Mutating a nanobody against a Geomonas DUF4160 protein

The target is a DUF4160 domain-containing protein from Geomonas, or possibly one domain of it: MPIISMFFGVIVYMFSHEEKGPSPPHVHAAYGDDYAIFSIQDGVLLEGKLPENKQILVQAWIEIHKEDLQADWCLAVSGQTPLPIKPLD

The starting binder is a nanobody: QVQLVESGGGSVQAGGSLRLSCAASGQTSSIAFMGWFRQAPGKEREGVAALETDSGNPYYADSVKGRFTVSLDNAKNTVYLQMNSLKPEDTALYYCAAYVPVSYTPYGYEPKAYWGQGTQVTVSA

Predicted complex (target, then binder):
Amino acid sequence: MPIISMFFGVIVYMFSHEEKGPSPPHVHAAYGDDYAIFSIQDGVLLEGKLPENKQILVQAWIEIHKEDLQADWCLAVSGQTPLPIKPLD
Amino acid sequence: QVQLVESGGGSVQAGGSLRLSCAASGQTSSIAFMGWFRQAPGKEREGVAALETDSGNPYYADSVKGRFTVSLDNAKNTVYLQMNSLKPEDTALYYCAAYVPVSYTPYGYEPKAYWGQGTQVTVSA
């Protein structure tokens, strides 16, 4: 479960799991005991929840770094380690 | 179940160093990554550093890069945070966290977080 960024108490990590079939490109976020999964393409919450202010921060970060996240997804799908991405500050 | 016990906190003057330890016990082979978080008075909790237990790859918040080092001793199931060049803004309660994948989702695993009780770090000007 490679970690690709951390900001404002959120850990963002990426992996794909082919065992369950293809899925849209996505990232995982953990905050305290909460987790959420967001689409890379449009930032939509796919699963789980974070506190609203943290969700907004993650969604903004995804939009800012969309191209880097798409490149990282290609690495992850090919079995390579995604690269760290600049945190939101 | 995973239990985490932090130690190594204390008071130090600016420019000093501290080393925090977090000893993990229980089902430690299930831990996917471990991290250090901190919360200063009046601030939100923030991630400081994290480490993937399998690869050993570290990650650092920008505010601590070059000053803090996270490492893992697998034989002792202990993660360390070496904190150098400490500044007053590093003053906080430092928490260790461990994340364990426990449930499948269509997108991978749902993590379960385990937390220590925290250890105080105070940096005087």

Residues are numbered sequentially along each chain, without an antibody numbering scheme. All structures and binding outcomes here are computed, and none is measured.

The site includes the target's N-terminal Met1, Pro2 and Ile3, a strand surface bearing Ile11, Tyr13, His26, His28 and Tyr35, and a loop carrying Glu47. The binder meets it with all three CDR loops and part of its framework. Each design modifies the current lead, initially the starting sequence.

We begin with p.Thr105Arg in CDR3, where the threonine rests against target Glu47. The modelled interaction keeps about the strength of the current lead, which stays in place. Arginine adds a salt bridge to Glu47 and a hydrogen bond to target Tyr35, but desolvating and ordering a long, charged side chain may cancel those gains.

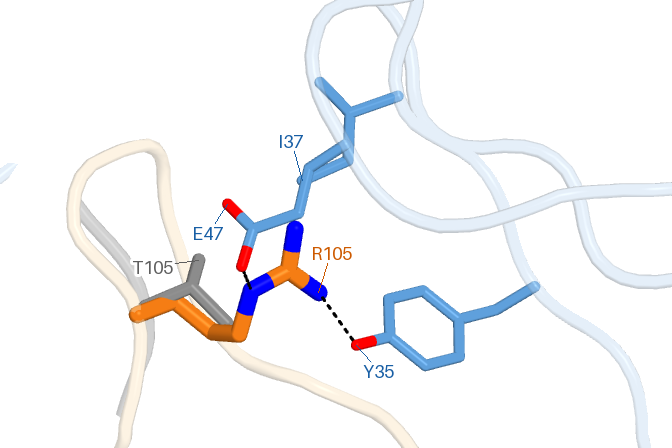
p.Thr105Arg, with the old side chain in gray, the new one in orange, and target Tyr35, Ile37 and Glu47 in blue. Each close-up shows one of several predicted models, with close polar atoms joined by dashes; a bond that most other predictions lack is treated as absent in the text.

Nearby, p.Gly108Leu replaces a CDR3 glycine that only grazes target Phe15 and Lys20. Predicted binding weakens, and the mutation is dropped. The variant cannot be placed reliably on the target. Glycine takes little room and permits unusual backbone angles, and either property could matter here.

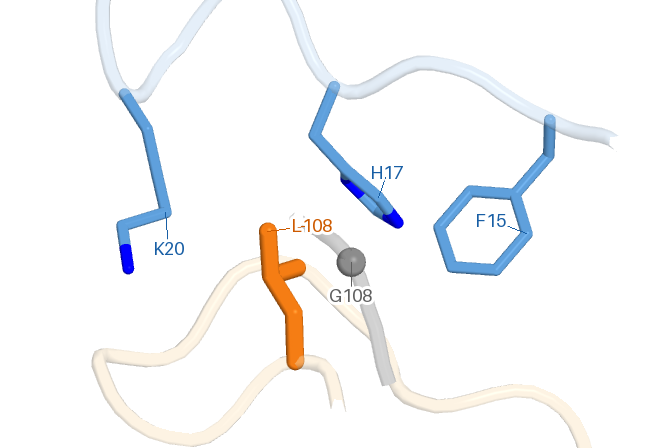
p.Gly108Leu beside target Phe15, His17 and Lys20.

The next design pairs p.Tyr99Leu with p.Tyr107Arg, both in CDR3. Tyr99 lies against target Ile11 and Ala30. Tyr107 contacts target Ser23, Pro24, His26, Ile37 and Leu46, with backbone hydrogen bonds to His26 and His28. The pair yields a looser predicted binder and is discarded. No trustworthy pose emerges, and with two rings removed together, neither mutation can be singled out.

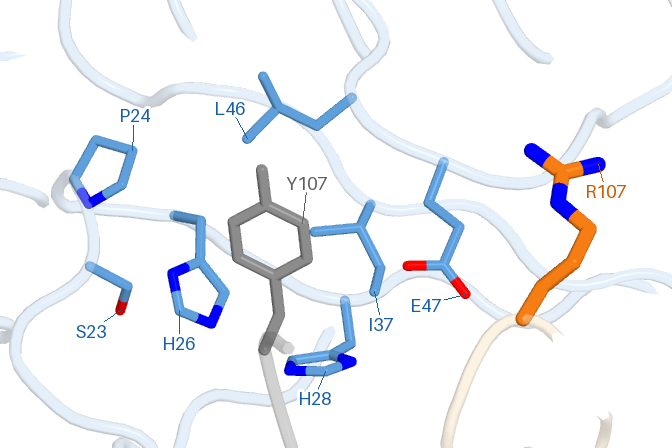
p.Tyr107Arg, laid onto the earlier design's pose, among target Pro24, His26, His28, Ile37 and Leu46.

Another design combines p.Thr105Tyr and p.Gly108Tyr, changing the threonine at target Glu47 and the glycine near target Phe15 and Lys20. The computed verdict is likely looser binding than the current lead, so neither is kept. The pose is uncertain. Losing glycine could suffice, given the leucine result, but Tyr105 may contribute.

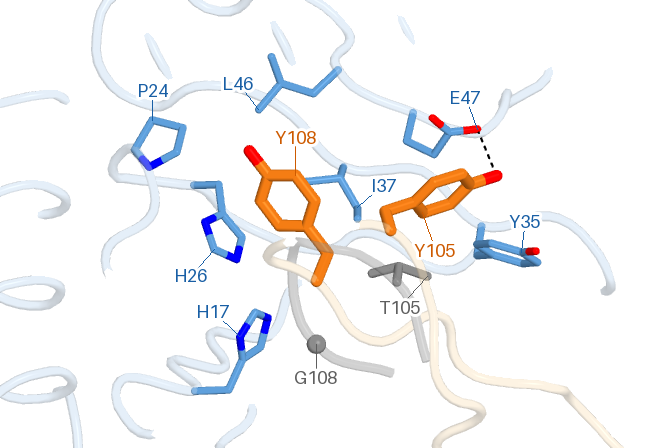
p.Gly108Tyr and p.Thr105Tyr near target His17, His26, Tyr35, Ile37 and Glu47.

Now p.Tyr99Leu is tested alone, removing the ring beside target Ile11 and Ala30. In silico, affinity declines, and Tyr99 stays. There is no dependable pose to inspect, but leucine probably cannot replace tyrosine's reach and flat surface. Since this mutation is harmful by itself, the earlier pair says little about position 107.

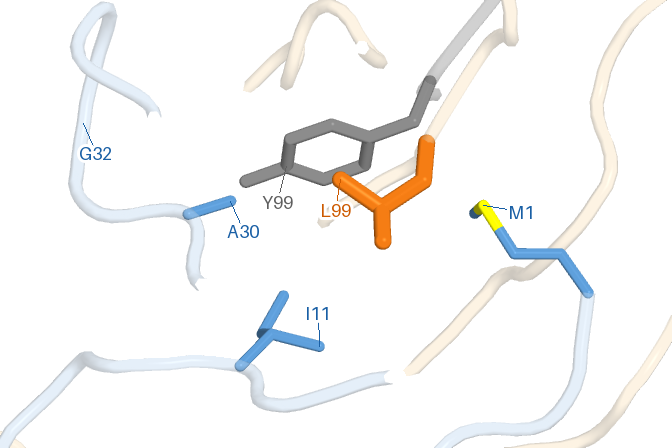
p.Tyr99Leu with target Met1, Ile11, Ala30 and Gly32.

In CDR2, p.Glu52Phe replaces a glutamate that touches target Pro2 and hydrogen-bonds to the backbone of Ile3. The predicted interaction loses strength, and the variant is set aside. Its placement is unresolved. Although the target's N-terminal side chains are nonpolar, its backbone needs a polar partner, a role phenylalanine presumably cannot fill.

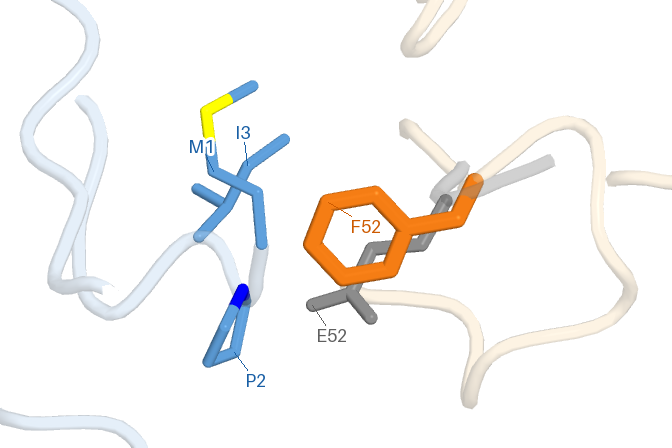
p.Glu52Phe at target Met1, Pro2 and Ile3.

With p.Gly108Trp, the largest side chain replaces the glycine skimming target Phe15 and Lys20. Modelled binding weakens, so the current lead stands. Again no convincing pose appears, consistent with a position that is cramped or depends on glycine's flexibility.

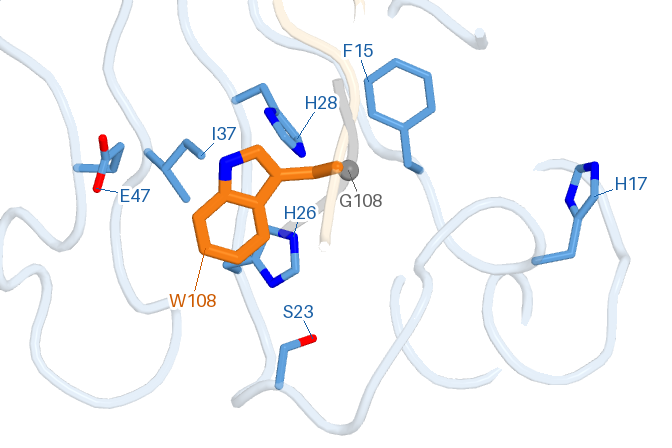
p.Gly108Trp among target Phe15, His17, His26, His28 and Ile37.

The mutation p.Glu110Arg reverses the charge of a CDR3 residue lying against target Tyr35. It yields a tighter predicted binder and becomes the current lead. Arginine lies against the same tyrosine, so the contacts do not explain the gain.

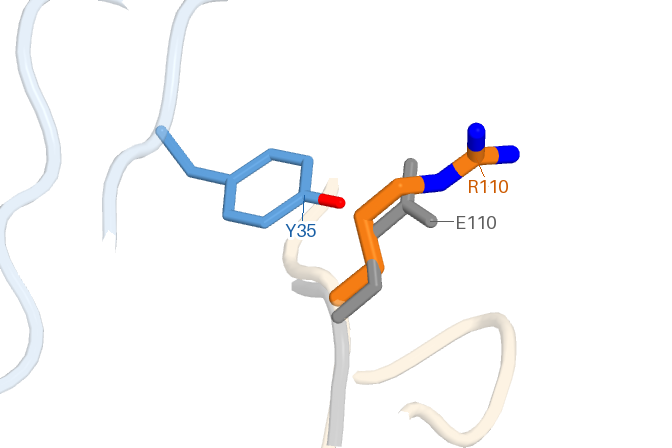
p.Glu110Arg next to target Tyr35.

In CDR2, p.Tyr59Leu replaces a ring touching target Ile3, Met6 and Pro84. The prediction puts it on par with the current lead, and it is not adopted. Leucine retains Ile3 and Pro84 and trades Met6 for Ser5, suggesting that an aliphatic side chain can serve this largely nonpolar patch.

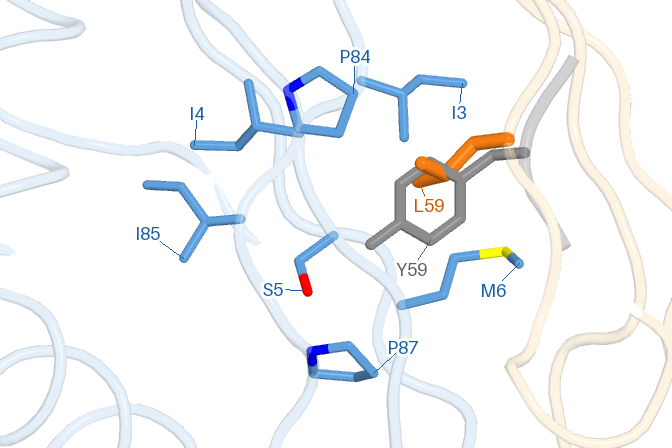
p.Tyr59Leu with target Ile3, Ser5, Met6 and Pro84.

Next, p.Pro106Ile changes a CDR3 proline in marginal contact with target Glu47. Computed affinity is about level, and proline stays. Isoleucine merely brushes target Ser23, while binder Arg110 gains a salt bridge to Glu47. Position 106 seems peripheral, and once more an added ion pair brings no clear benefit.

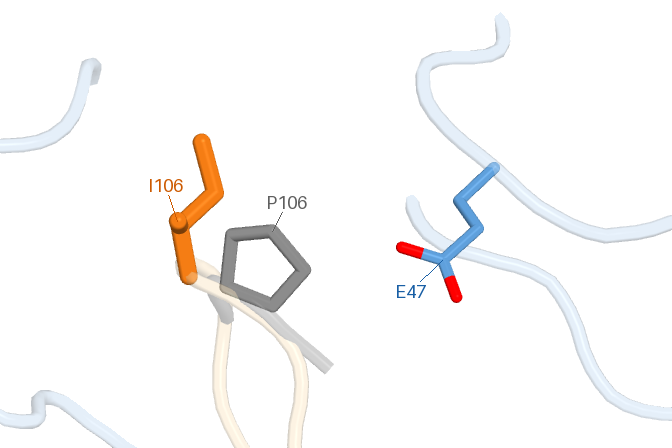
p.Pro106Ile near target Glu47.

In CDR1, p.Phe33Trp enlarges a ring nestled among target Met1, Ile3, Ile11 and Tyr13. The modelled interaction loses strength, so phenylalanine is retained. Tryptophan keeps only Ile3 and Ile11, and binder Glu52 loses its packing against Ile3. The larger ring probably fits poorly and disturbs its neighbor.

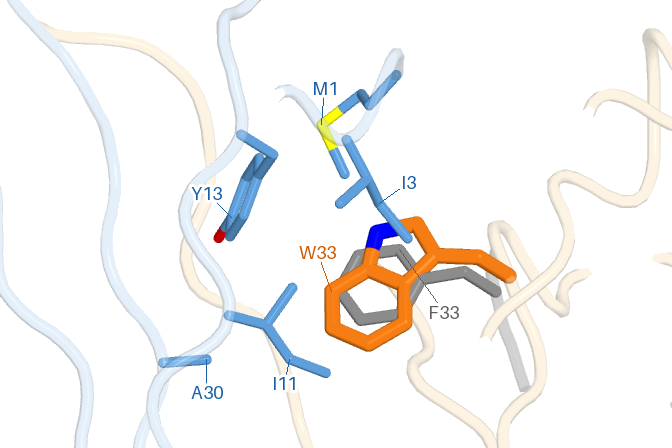
p.Phe33Trp among target Met1, Ile3, Ile11 and Tyr13.

The mutation p.Glu52Val replaces the glutamate that, in the current lead, contacts target Pro2 and Ile3 and hydrogen-bonds to the Ile3 backbone. Predicted binding weakens, and valine is rejected. It scarcely reaches target Met1, Pro2 and Ile3. Elsewhere, binder Tyr109 gains contact with Met1, and Arg110 gains a hydrogen bond to Tyr35 and a salt bridge to Glu47. These apparently fail to offset losing a polar group at 52.

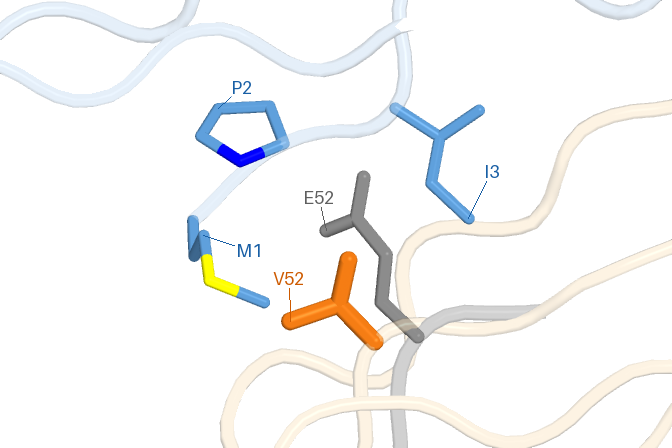
p.Glu52Val beside target Met1, Pro2 and Ile3.

Then p.Tyr59Arg and p.Gly108Ala come together. The tyrosine covers target Ile3, Met6 and Pro84, while the glycine grazes target Phe15. The result is a looser predicted binder, and both are dropped. Arg59 keeps Ile3 and Pro84 and hydrogen-bonds to the Ile3 backbone, and Ala108 meets Phe15 and His28. Charge on a nonpolar patch or the loss of glycine could be responsible.

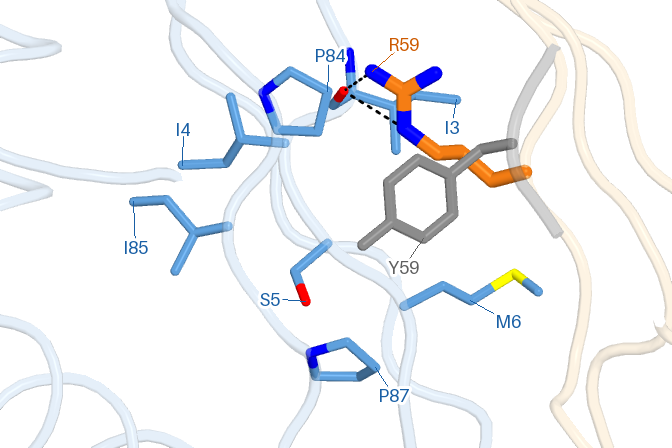
p.Tyr59Arg with target Ile3, Met6 and Pro84.

On its own, p.Gly108Ser puts a small polar side chain where glycine lightly touches target Phe15. The computed verdict is much looser binding, and glycine stays. No reliable pose is found. Because even serine is so costly, backbone geometry looks a likelier explanation than bulk alone.

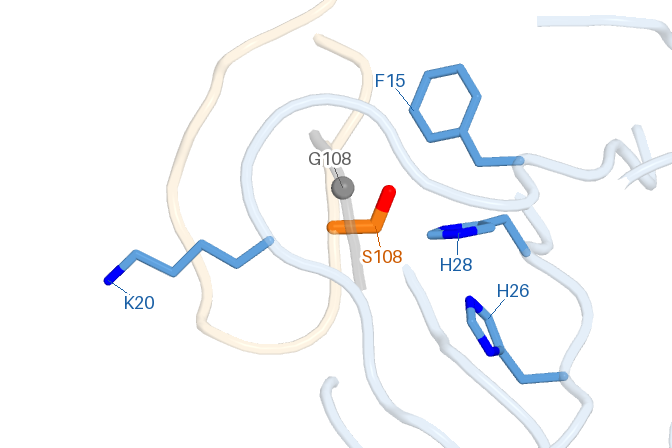
p.Gly108Ser near target Phe15, Lys20, His26 and His28.

The next design joins p.Glu52Asp to p.Pro111Ile. The glutamate contacts target Pro2 and Ile3, including the backbone hydrogen bond, and the CDR3 proline rests on target Tyr35. In silico, affinity improves, and both mutations enter the current lead. Asp52 only skims Met1, Pro2 and Ile3, while Ile111 spans Tyr13 and Tyr35. Binder Tyr109 gains target Met1 and His17, although Tyr107 loses its packing against His26 and its backbone bond to His28. Broader nonpolar contact with a retained carboxylate is a plausible explanation, but neither mutation is isolated.

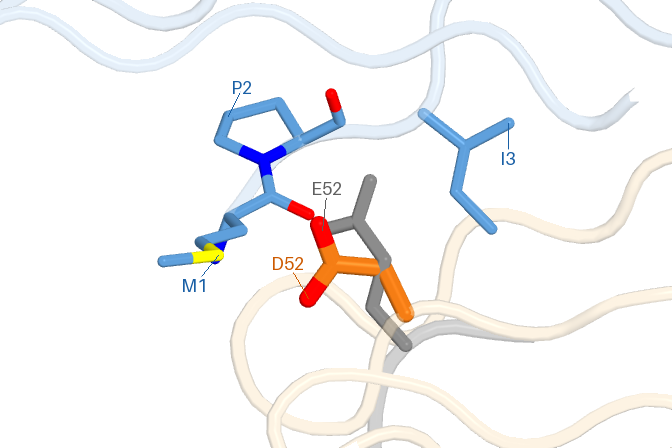
p.Glu52Asp at target Met1, Pro2 and Ile3.

In this background, p.Arg110Glu restores the original residue where arginine lies against target Tyr35. The predicted interaction gains strength, making this the current lead. Glutamate keeps the same contact, which leaves the gain unexplained. Both directions of this swap have now been favored, so the preference may depend on surrounding residues or reflect uncertainty in the predictions.

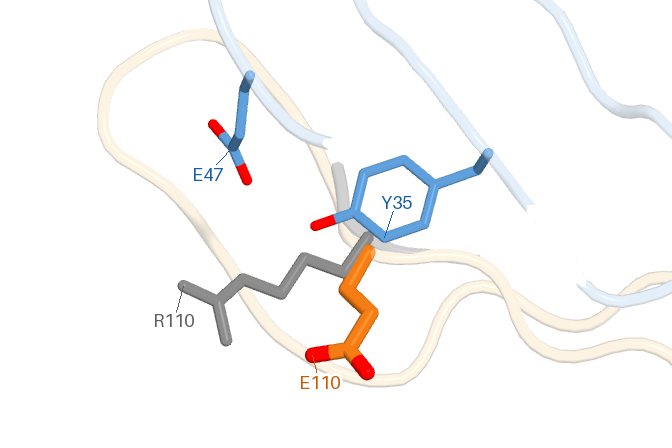
p.Arg110Glu with target Tyr35 and Glu47.

Next door, p.Ile111Glu puts a charge in place of the isoleucine spanning target Tyr13 and Tyr35. Modelled binding weakens sharply, and isoleucine is kept. Glutamate touches and hydrogen-bonds to Tyr13 but gives up Tyr35. Binder Ala32 and Pro101 also lose target Met1, and Asp52 loses its packing against Ile3. A carboxylate between these aromatic rings probably costs too much to desolvate and unsettles the surrounding interface.

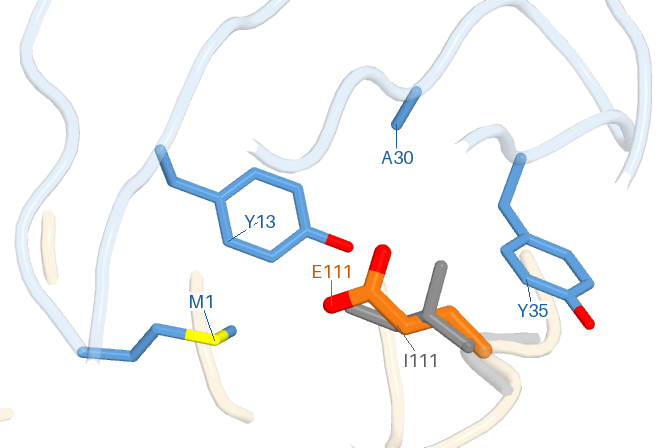
p.Ile111Glu among target Met1, Tyr13, Ala30 and Tyr35.

Another design pairs p.Asp54Ser, at a CDR2 residue brushing target Met1, with p.Gly108Ser, at a glycine now grazing target His28 and Ile37. It yields a looser predicted binder and is not kept. Ser54 makes no persistent target contact. Ser108 hydrogen-bonds to His28, but binder Tyr107 loses its backbone bond to His26. That fits a distorted loop, though position 54 may share the blame.

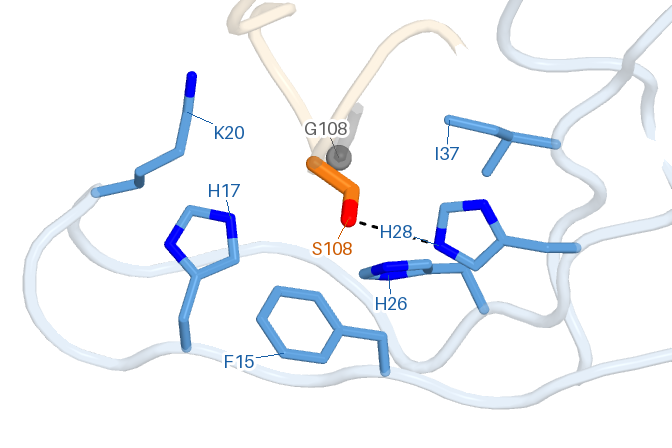
p.Gly108Ser beside target Phe15, His26, His28 and Ile37.

Now p.Tyr59Leu is applied to the current lead, where the tyrosine touches target Ile3, Ile4, Ser5 and Pro84 and hydrogen-bonds to the Ile3 backbone. The prediction is tighter binding, and leucine is adopted. It keeps those neighbors without the hydrogen bond, and binder Asp52 gains contact with target Met1. Leucine was neutral earlier, so its benefit may depend on intervening changes, perhaps the shorter side chain at 52.

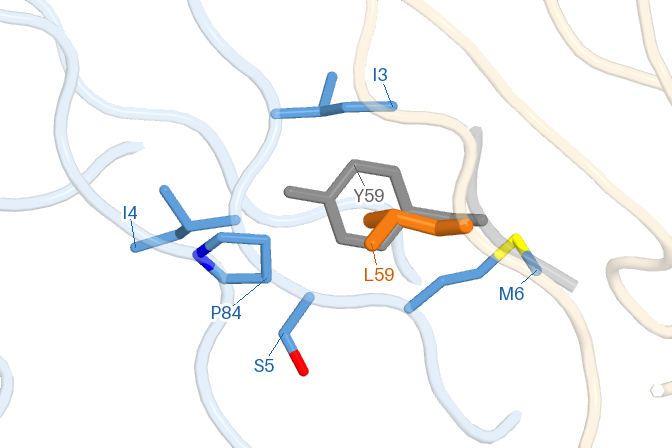
p.Tyr59Leu with target Ile3, Ile4, Ser5 and Pro84.

The best design overall carries p.Glu52Asp, p.Tyr59Leu and p.Pro111Ile: QVQLVESGGGSVQAGGSLRLSCAASGQTSSIAFMGWFRQAPGKEREGVAALDTDSGNPLYADSVKGRFTVSLDNAKNTVYLQMNSLKPEDTALYYCAAYVPVSYTPYGYEIKAYWGQGTQVTVSA

It is predicted to bind far better than the starting nanobody, with a confidently modelled interface.

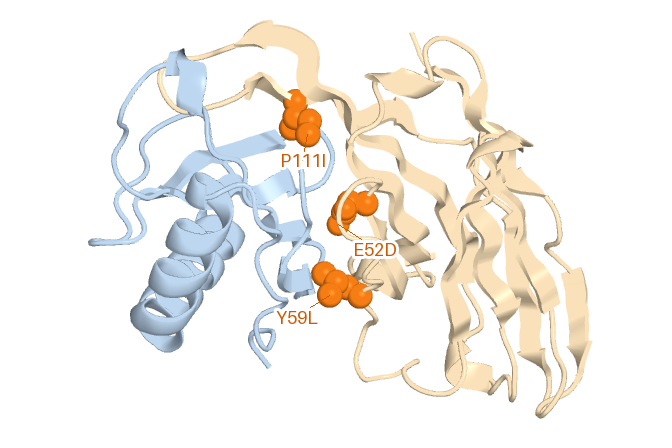
The final complex, with the target in pale blue, the binder in pale orange, and side chains that differ from the start as orange spheres.

Against this target, the predictions favor well-fitted nonpolar contacts: binder Phe33 against target Ile3, Ile11 and Tyr13, Leu59 against Ile3 and Pro84, and Ile111 between Tyr13 and Tyr35. They favor a carboxylate at binder position 52, where the final aspartate hydrogen-bonds to the target's Ile3 backbone, along with tyrosine at 99 and glycine at 108. Binder Tyr107 contacts target Pro24, Ile37 and Leu46 but was never mutated alone. The framework adds untested contacts, with Phe37 at target Ile11, Glu44 at Lys54 and Trp115 at Asp33.

Positions 105 and 106 tolerate the single mutations tried, and 110 shows no consistent charge preference. The predictions argue against any side chain at 108, a larger ring at 33, leucine at 99, nonpolar residues at 52 and negative charge at 111, and they give little reason to chase salt bridges with target Glu47.